Designing a small binder for a DUF6876 protein

A tryptophan, its broad indole ring carried on a loop, is the most distinctive residue of this site on a DUF6876 domain-containing protein from Rhodospirillales. Around it lie helices, a strand and further loops, with a mixture of aromatic, polar and charged side chains. The binder is a 64-residue miniprotein. All structures and outcomes here are computed, not measured, with each effect on binding drawn from a computational interface score.

Target sequence: MPDTQRASADELRATIEQALAQHSGSLERFRHWAKRIIYTPGVADMAEICCAYWLIDLVASHQVNPSVRAEEFQVWTLTVAADRTALAVGDDGNGHGVARQVIEFTDFPLNEIKLYLDQGTLMLPGEY

Starting binder sequence: KKYEIYDFLFNEGKNISYETIKNLFLLMIEELGEDKAKKIIKEIMKAKKSGKSLKIRVYKEIKD

Co-folded model of the target and the binder:
């Protein structure tokens, strides 16, 4: 899959970004099993398209830490390196990092994604 | 007589890190109890090692 994957990677990213940009806000919400967060249809769509429910789990998992959970607004940024490692960083929206996690391997199709966790609701930036 | 449904969805288990698994285990203990949490973590660890996707549905009885 490496050779065909590289040839189509730009087309895949553009398709994903276009699909996610369609989400501008909705009333529907989905509950994460841990009851620490809920998420929007845009996040559910992202997880389905990118095969990335693990990213929702990652964000939810950090809410186990009281200092992270105490931040009512969190910006979660996933950055994917060329070697397929990645870094997830949660910050308070003011440049103060509250969580950081190195990911040993990911096939996440985008080079970067931001998610907002606002008062326990995980959403795409366009849904804010 | 009704149940809460817990869906654990792990697309391509290689993507989930050991740190995420540890933290999920703590949350699973809180929500489901240690016995169920251990069973679920066993399946997650198998999926991570094999790289396979995993969906586990767990039912927890509730009372209103």
């Amino acid at each position: 899959m490496p050779d065909t994957q590289r040839a189509s990677a730009d087309e895949l990213r553009a398709t994903i970004e276009q699909a996610l940009a369609q989400h501008s806000g909705s009333l529907e919400r989905f509950r994460h099993w841990a009851k620490r967060i809920i998420y929007t249809p845009g996040v559910a769509d992202m997880a389905e398209i990118c095969c990335a429910y693990w990213l929702i789990d990652l964000v939810a998992s950090h809410q186990v830490n009281p200092s992270v959970r105490a931040e009512e607004f969190q910006v979660w940024t996933l950055t994917v390196a060329a070697d397929r490692t990645a870094l997830a960083v949660g910050d308070d929206g003011n440049g103060h990092g509250v969580a950081r996690q190195v990911i040993e391997f990911t096939d996440f199709p985008l080079n970067e994604i931001k998610l907002y966790l606002d008062q326990g609701t995980l959403m795409l930036p366009g849904e804010y | 007589k009704k149940y809460e449904i817990y869906d654990f969805l792990f697309n391509e288990g290689k993507n989930i890190s050991y740190e995420t698994i540890k933290n999920l285990f703590l949350l699973m203990i809180e929500e489901l109890g240690e016995d169920k949490a251990k069973k679920i973590i066993k399946e997650i660890m198998k999926a991570k090692k094999s790289g396979k996707s995993l969906k586990i549905r767990v039912y927890k009885e509730i009372k209103d």

Substitutions are always in the binder, and each variant is compared with the working design, the best found up to that point. Initially this is the starting sequence, which the model cannot place on the target with confidence.

The first variant makes Glu19→Gln and Glu31→Arg, both in the binder's first helix, and ranks about level with the start. Removing one negative charge and reversing another leaves the placement just as uncertain, so neither substitution is kept.

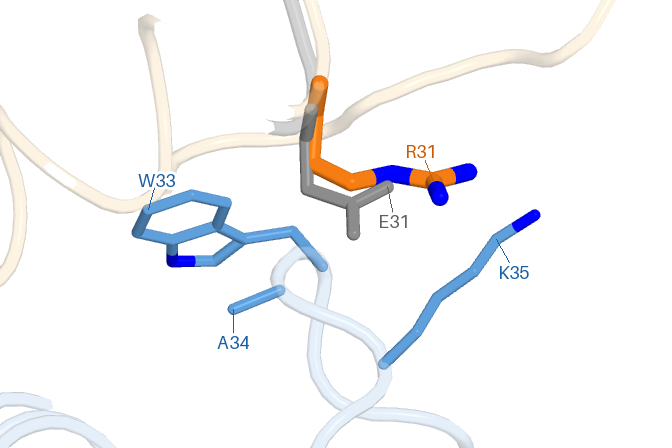
Glu31→Arg near target Trp33, Ala34 and Lys35, with the old side chain gray, the new one orange and target residues blue. In every panel, a dashed line is a polar contact in that particular model; the text goes by what most predictions agree on, which may be fewer bonds.

With Asn11→Val in a loop and Leu24→Lys in the first helix, predicted affinity is lower. Burying lysine's charge where leucine once sat could be costly, but there is no reliable pose against which to check that idea.

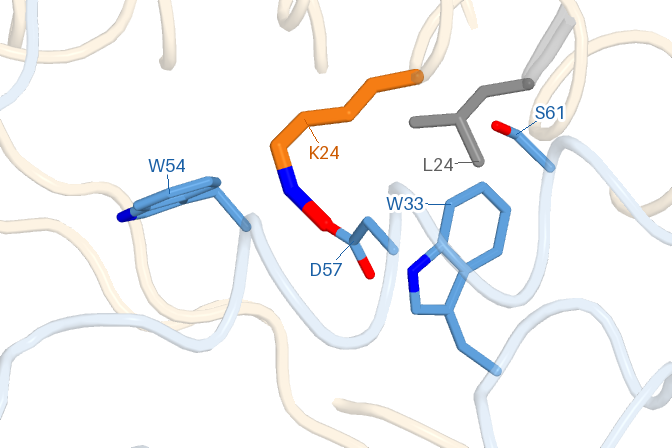
Leu24→Lys with target Trp33, Trp54, Asp57 and Ser61.

Glu19→Leu, together with Lys48→Gln in the second helix, is disfavored by the calculation. Each helix gives up a charge, and the binder still finds no settled position, so the cause remains open.

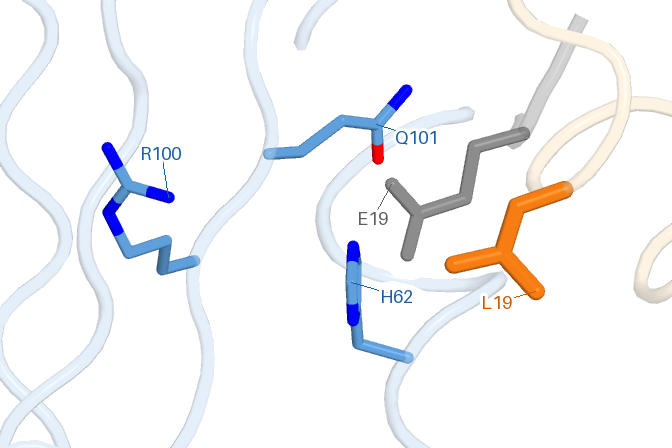
Glu19→Leu beside target His62, Arg100 and Gln101.

The loop substitution Glu12→Asp, paired with Leu24→Ile, ranks lower. Aspartate has less reach than glutamate, and isoleucine branches nearer the backbone than leucine, which suits a helix less well. Either could matter, though no dependable contacts are available to say.

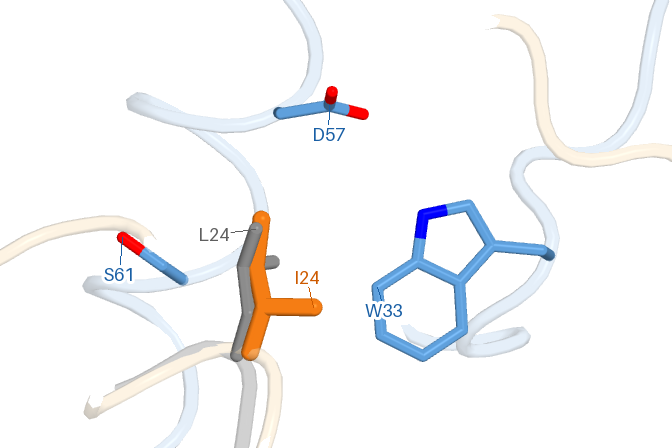
Leu24→Ile with target Trp33, Asp57 and Ser61.

A variant carrying Glu19→Asp and Leu24→Phe is inferior by the score, and its placement is again uncertain. Charged, beta-branched and aromatic replacements for Leu24 have all accompanied a decline. This hints that leucine fits best, although each came with another substitution. The starting sequence remains the working design.

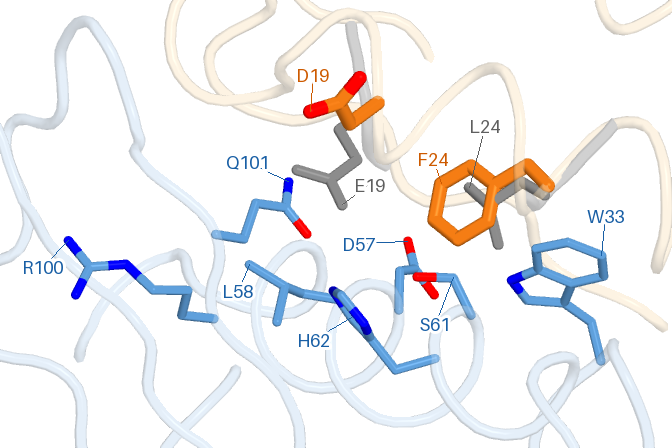
Leu24→Phe and Glu19→Asp among target Trp33, Asp57, Ser61, His62 and Gln101.

Combining Asn11→Pro and Lys14→Arg, in the loop after the binder's first strand, gives what is expected to be a stronger binder. A credible pose now emerges, with Pro11 against target Tyr53 and Arg14 against target Phe105. Proline restricts the backbone and presents a small nonpolar ring, while arginine's flat guanidinium group is well suited to aromatic neighbors. Either or both may help, and both enter the working design.

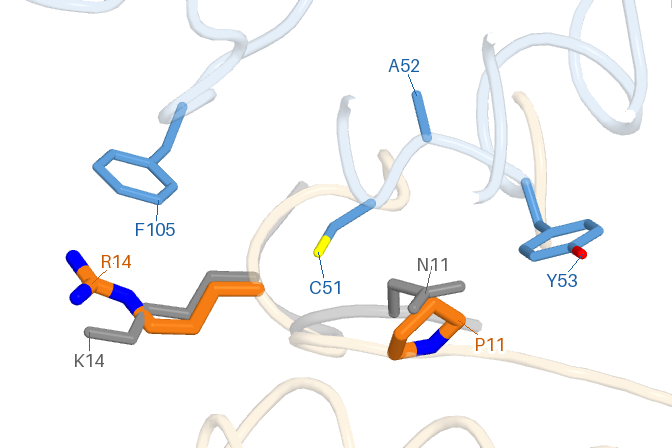
Asn11→Pro and Lys14→Arg with target Cys51, Ala52, Tyr53 and Phe105.

Next come Phe8→Met in the first strand and Ile16→Leu in the loop, and predicted affinity is much higher. Met8 rests on target Trp33, as the phenylalanine did, but with a more adaptable side chain. Ile16 only grazed target Trp54, Asp57 and Glu104, whereas Leu16 settles against Trp54, plausibly because its branch lies farther out. Binder Tyr6 gains packing and a hydrogen bond with target Lys35, and binder Glu12 meets target Cys51. Like-charge encounters of binder Glu12 with target Asp107 and binder Lys60 with target Lys35 disappear, although binder Leu27 leaves target Trp33. The pair shares the credit and is carried forward.

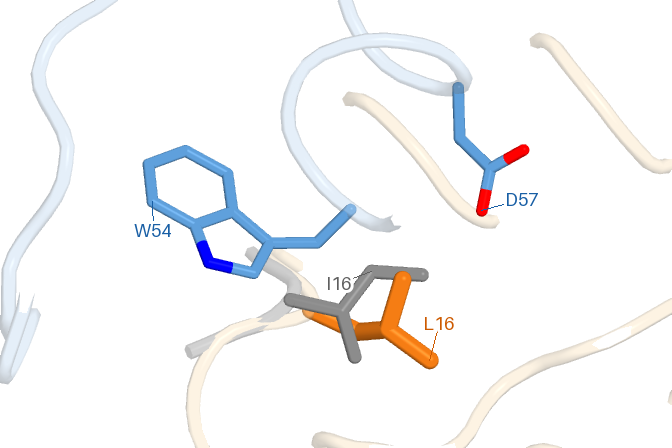
Ile16→Leu beside target Trp54 and Asp57.

Glu4→Leu in the first strand, with Glu30→Asp in the first helix, ranks far lower. In the working design, Glu4 forms a salt bridge with target Lys35 and Glu30 with target Arg36. The variant removes one acid and shortens the other, and the model can no longer place the binder reliably. Charge pairing with this basic target loop may help to orient it.

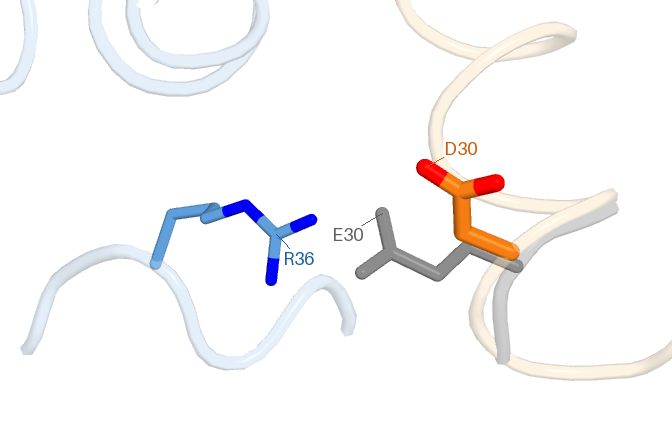
Glu30→Asp next to target Arg36.

The strand substitutions Tyr6→Trp and Met8→Leu are strongly disfavored by the calculation. Tyr6 had touched target Trp33 and Lys35, hydrogen bonding to the latter, while Met8 lay on Trp33. With a bulkier ring and a branched side chain in their places, the pose becomes uncertain. Both remain largely nonpolar, so the difficulty may be one of shape.

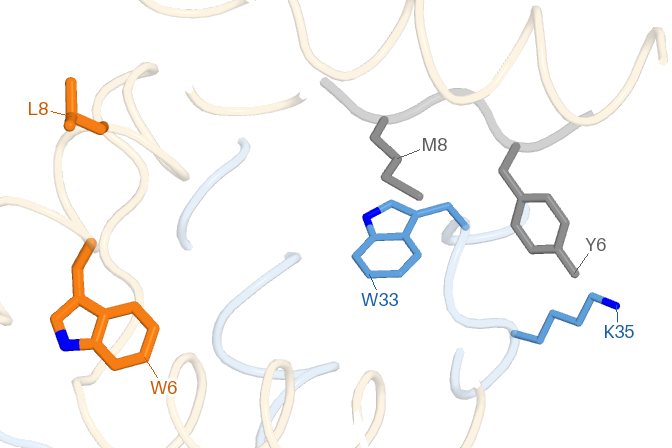
Tyr6→Trp and Met8→Leu by target Trp33 and Lys35, with the variant overlaid on the earlier design's pose.

When Glu4→Lys accompanies the reversion Met8→Phe, the result is expected to be a much weaker binder. The salt bridge to target Lys35 gives way to neighboring positive charges. Phe8 still contacts target Trp33, and binder Leu27 returns to it, but binder Tyr6 loses its hold on target Trp33 and Lys35. Repulsion is a likely cause, though the reversion may also contribute.

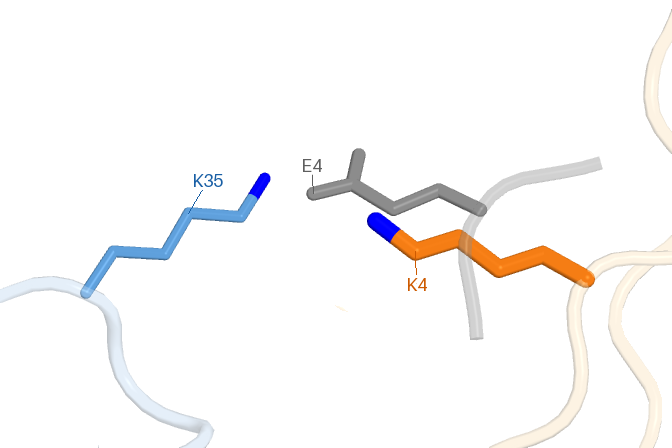
Glu4→Lys next to target Lys35.

For Glu4→Gln with Glu19→Ser, predicted affinity is far lower. Glutamine has nearly the shape of glutamate but cannot form its salt bridge to target Lys35, and serine offers little of the length that Glu19 laid against target Gln101. No trustworthy pose remains. Nonpolar, positive and neutral polar replacements of Glu4 have now all accompanied large declines, which points to its negative charge, even though none was made alone.

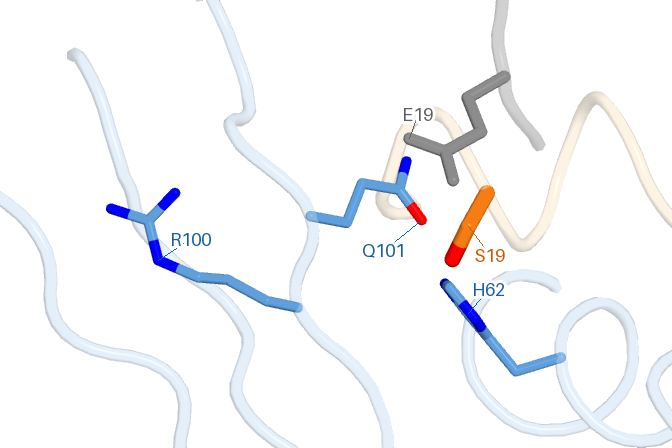
Glu19→Ser near target His62, Arg100 and Gln101, superimposed on the earlier design's pose.

Asn15→Met in the loop and Glu30→Arg in the first helix together prove greatly inferior by the score. Asn15 had packed against target Trp54 and Thr106 and hydrogen bonded to target Thr106 and Asp107, including the backbone of Asp107. Methionine keeps the packing and reaches target Phe105, but those bonds vanish, and binder Arg14 loses its own contact with Phe105. Arg30, meanwhile, trades the salt bridge to target Arg36 for unfavorable proximity to that residue and target Arg69. Scattered gains, including a bridge from binder Glu31 to target Arg36, evidently do not compensate.

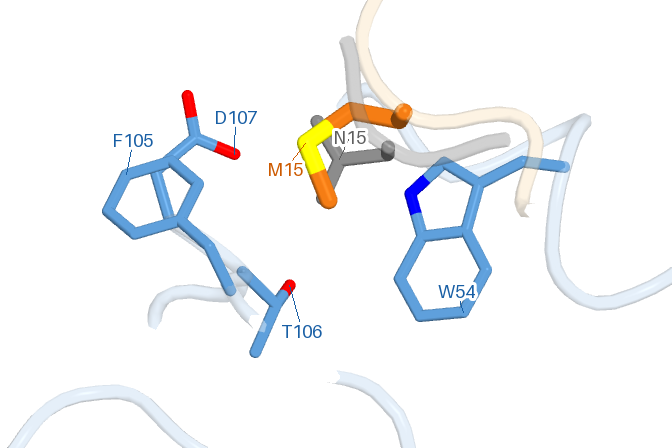
Asn15→Met with target Trp54, Phe105, Thr106 and Asp107.

Introducing Leu9→Phe in the strand and Leu16→Phe in the loop yields a variant that ranks much lower. Position 9 stays on target Tyr53, but Phe16 lies against target Asp57 instead of Trp54, a poorer partner for a nonpolar ring. Binder Glu12 loses contact with target Cys51 and its hydrogen bond to the backbone of target Ala52, and the bond from binder Tyr6 to target Lys35 also breaks. The added bulk seems to unseat the loop, despite new contacts such as a salt bridge from binder Arg14 to target Asp107.

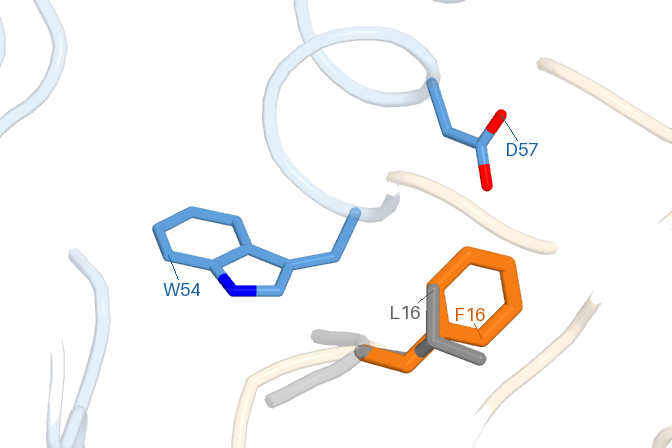
Leu16→Phe beside target Trp54 and Asp57.

The helix substitutions Glu19→Arg and Glu30→Asp are disfavored by the calculation. The contacts do not explain why: Arg19 still meets target Gln101, Asp30 keeps the bridge to target Arg36, and binder Arg14 gains one to target Asp107. Because Asp30 is compatible with a defined pose here, the steeper decline when it accompanied Glu4→Leu probably owed more to position 4.

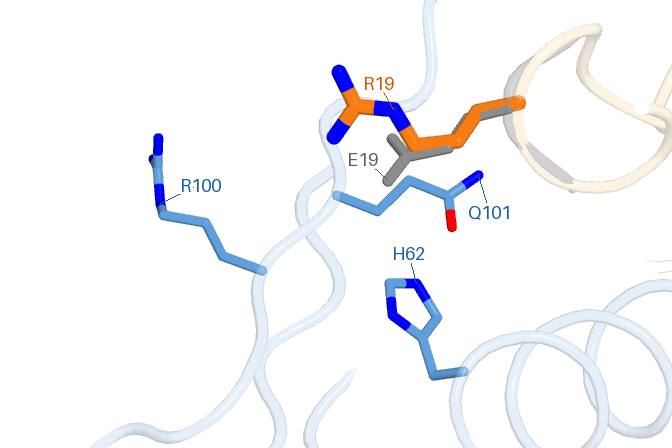
Glu19→Arg near target His62, Arg100 and Gln101.

With Ile5→Val in the strand and Glu31→Leu in the first helix, the variant is superior by the score. Position 5 has no consistent target contact in either form. Glu31 had packed and formed a salt bridge with target Lys35, whereas Leu31 sits against the small, nonpolar target Ala34. Binder Phe10 gains contact with target Trp33, while binder Tyr6 gives up that ring and its hydrogen bond to target Lys35. Nonpolar packing may be worth more here than another bridge to a lysine already paired with binder Glu4, though an indirect effect of Val5 is possible. Both substitutions join the working design.

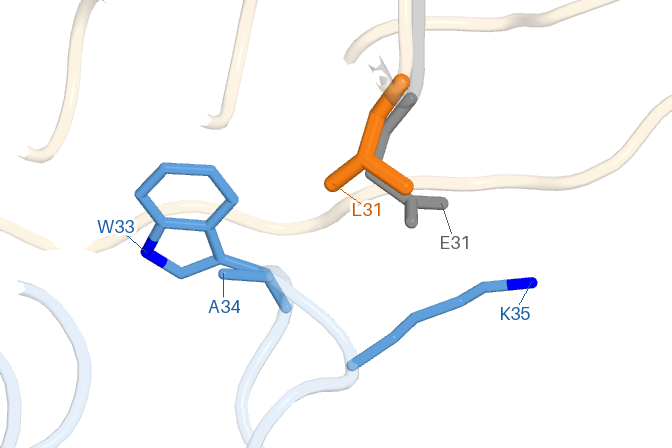
Glu31→Leu with target Trp33, Ala34 and Lys35.

Asn15→Leu in the loop, plus Ile21→Leu in the first helix, gives much lower predicted affinity. Position 21 has no lasting target contact before or after. Leu15 still touches target Trp54 but cannot supply asparagine's hydrogen bonds to target Thr106 and Asp107. Binder Tyr6 regains target Trp33, but binder Glu12 loses packing with target Ala52 and Tyr53 and its bond to the Trp54 backbone. As with methionine, a nonpolar side chain seems a poor replacement for the amide, and the variant is set aside.

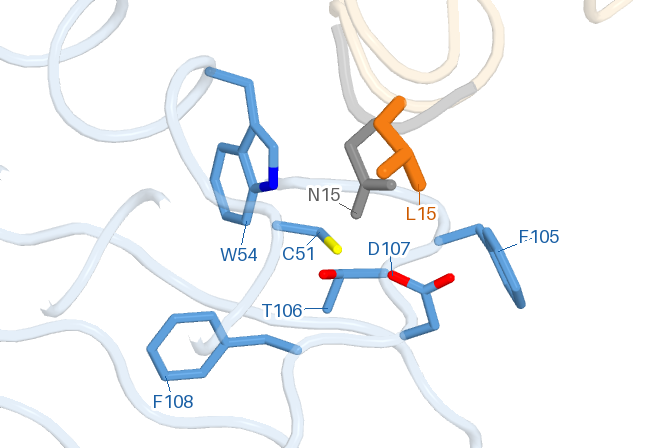
Asn15→Leu among target Trp54, Phe105, Thr106 and Asp107.

The best design overall therefore carries Ile5→Val, Phe8→Met, Asn11→Pro, Lys14→Arg, Ile16→Leu and Glu31→Leu. It ranks far higher than the start, and its interface is predicted with confidence.

Final binder sequence: KKYEVYDMLFPEGRNLSYETIKNLFLLMIELLGEDKAKKIIKEIMKAKKSGKSLKIRVYKEIKD

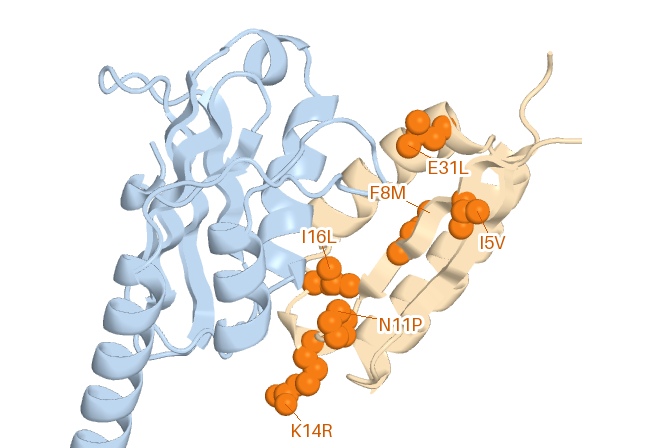
The final complex, with the target pale blue, the binder pale orange and side chains that differ from the start as orange spheres.

The predictions favor a binder that covers this target's aromatic residues with well-fitted side chains. Binder Met8, Phe10, Leu24 and Met28 surround target Trp33, with Leu27 and Leu31 on neighboring target Ala34. Binder Leu9 and Pro11 meet target Tyr53, Leu16 meets target Trp54, and Arg14 meets target Phe105.

They also favor specific polar partners: an amide at binder position 15 for target Thr106 and Asp107, glutamate at 12 for the backbone of target Ala52 through Trp54, and acids at 4 and 30 for target Lys35 and Arg36. In the final model, binder Ser17 and Thr20 also hydrogen bond to target Gln101, and binder Lys48 pairs with target Glu104. Since substitutions came in pairs, individual preferences remain inferences, but the calculations argue against losing the charge at binder position 4, placing a positive charge at 4 or 30, making 15 nonpolar, or putting larger rings at 6, 9 and 16.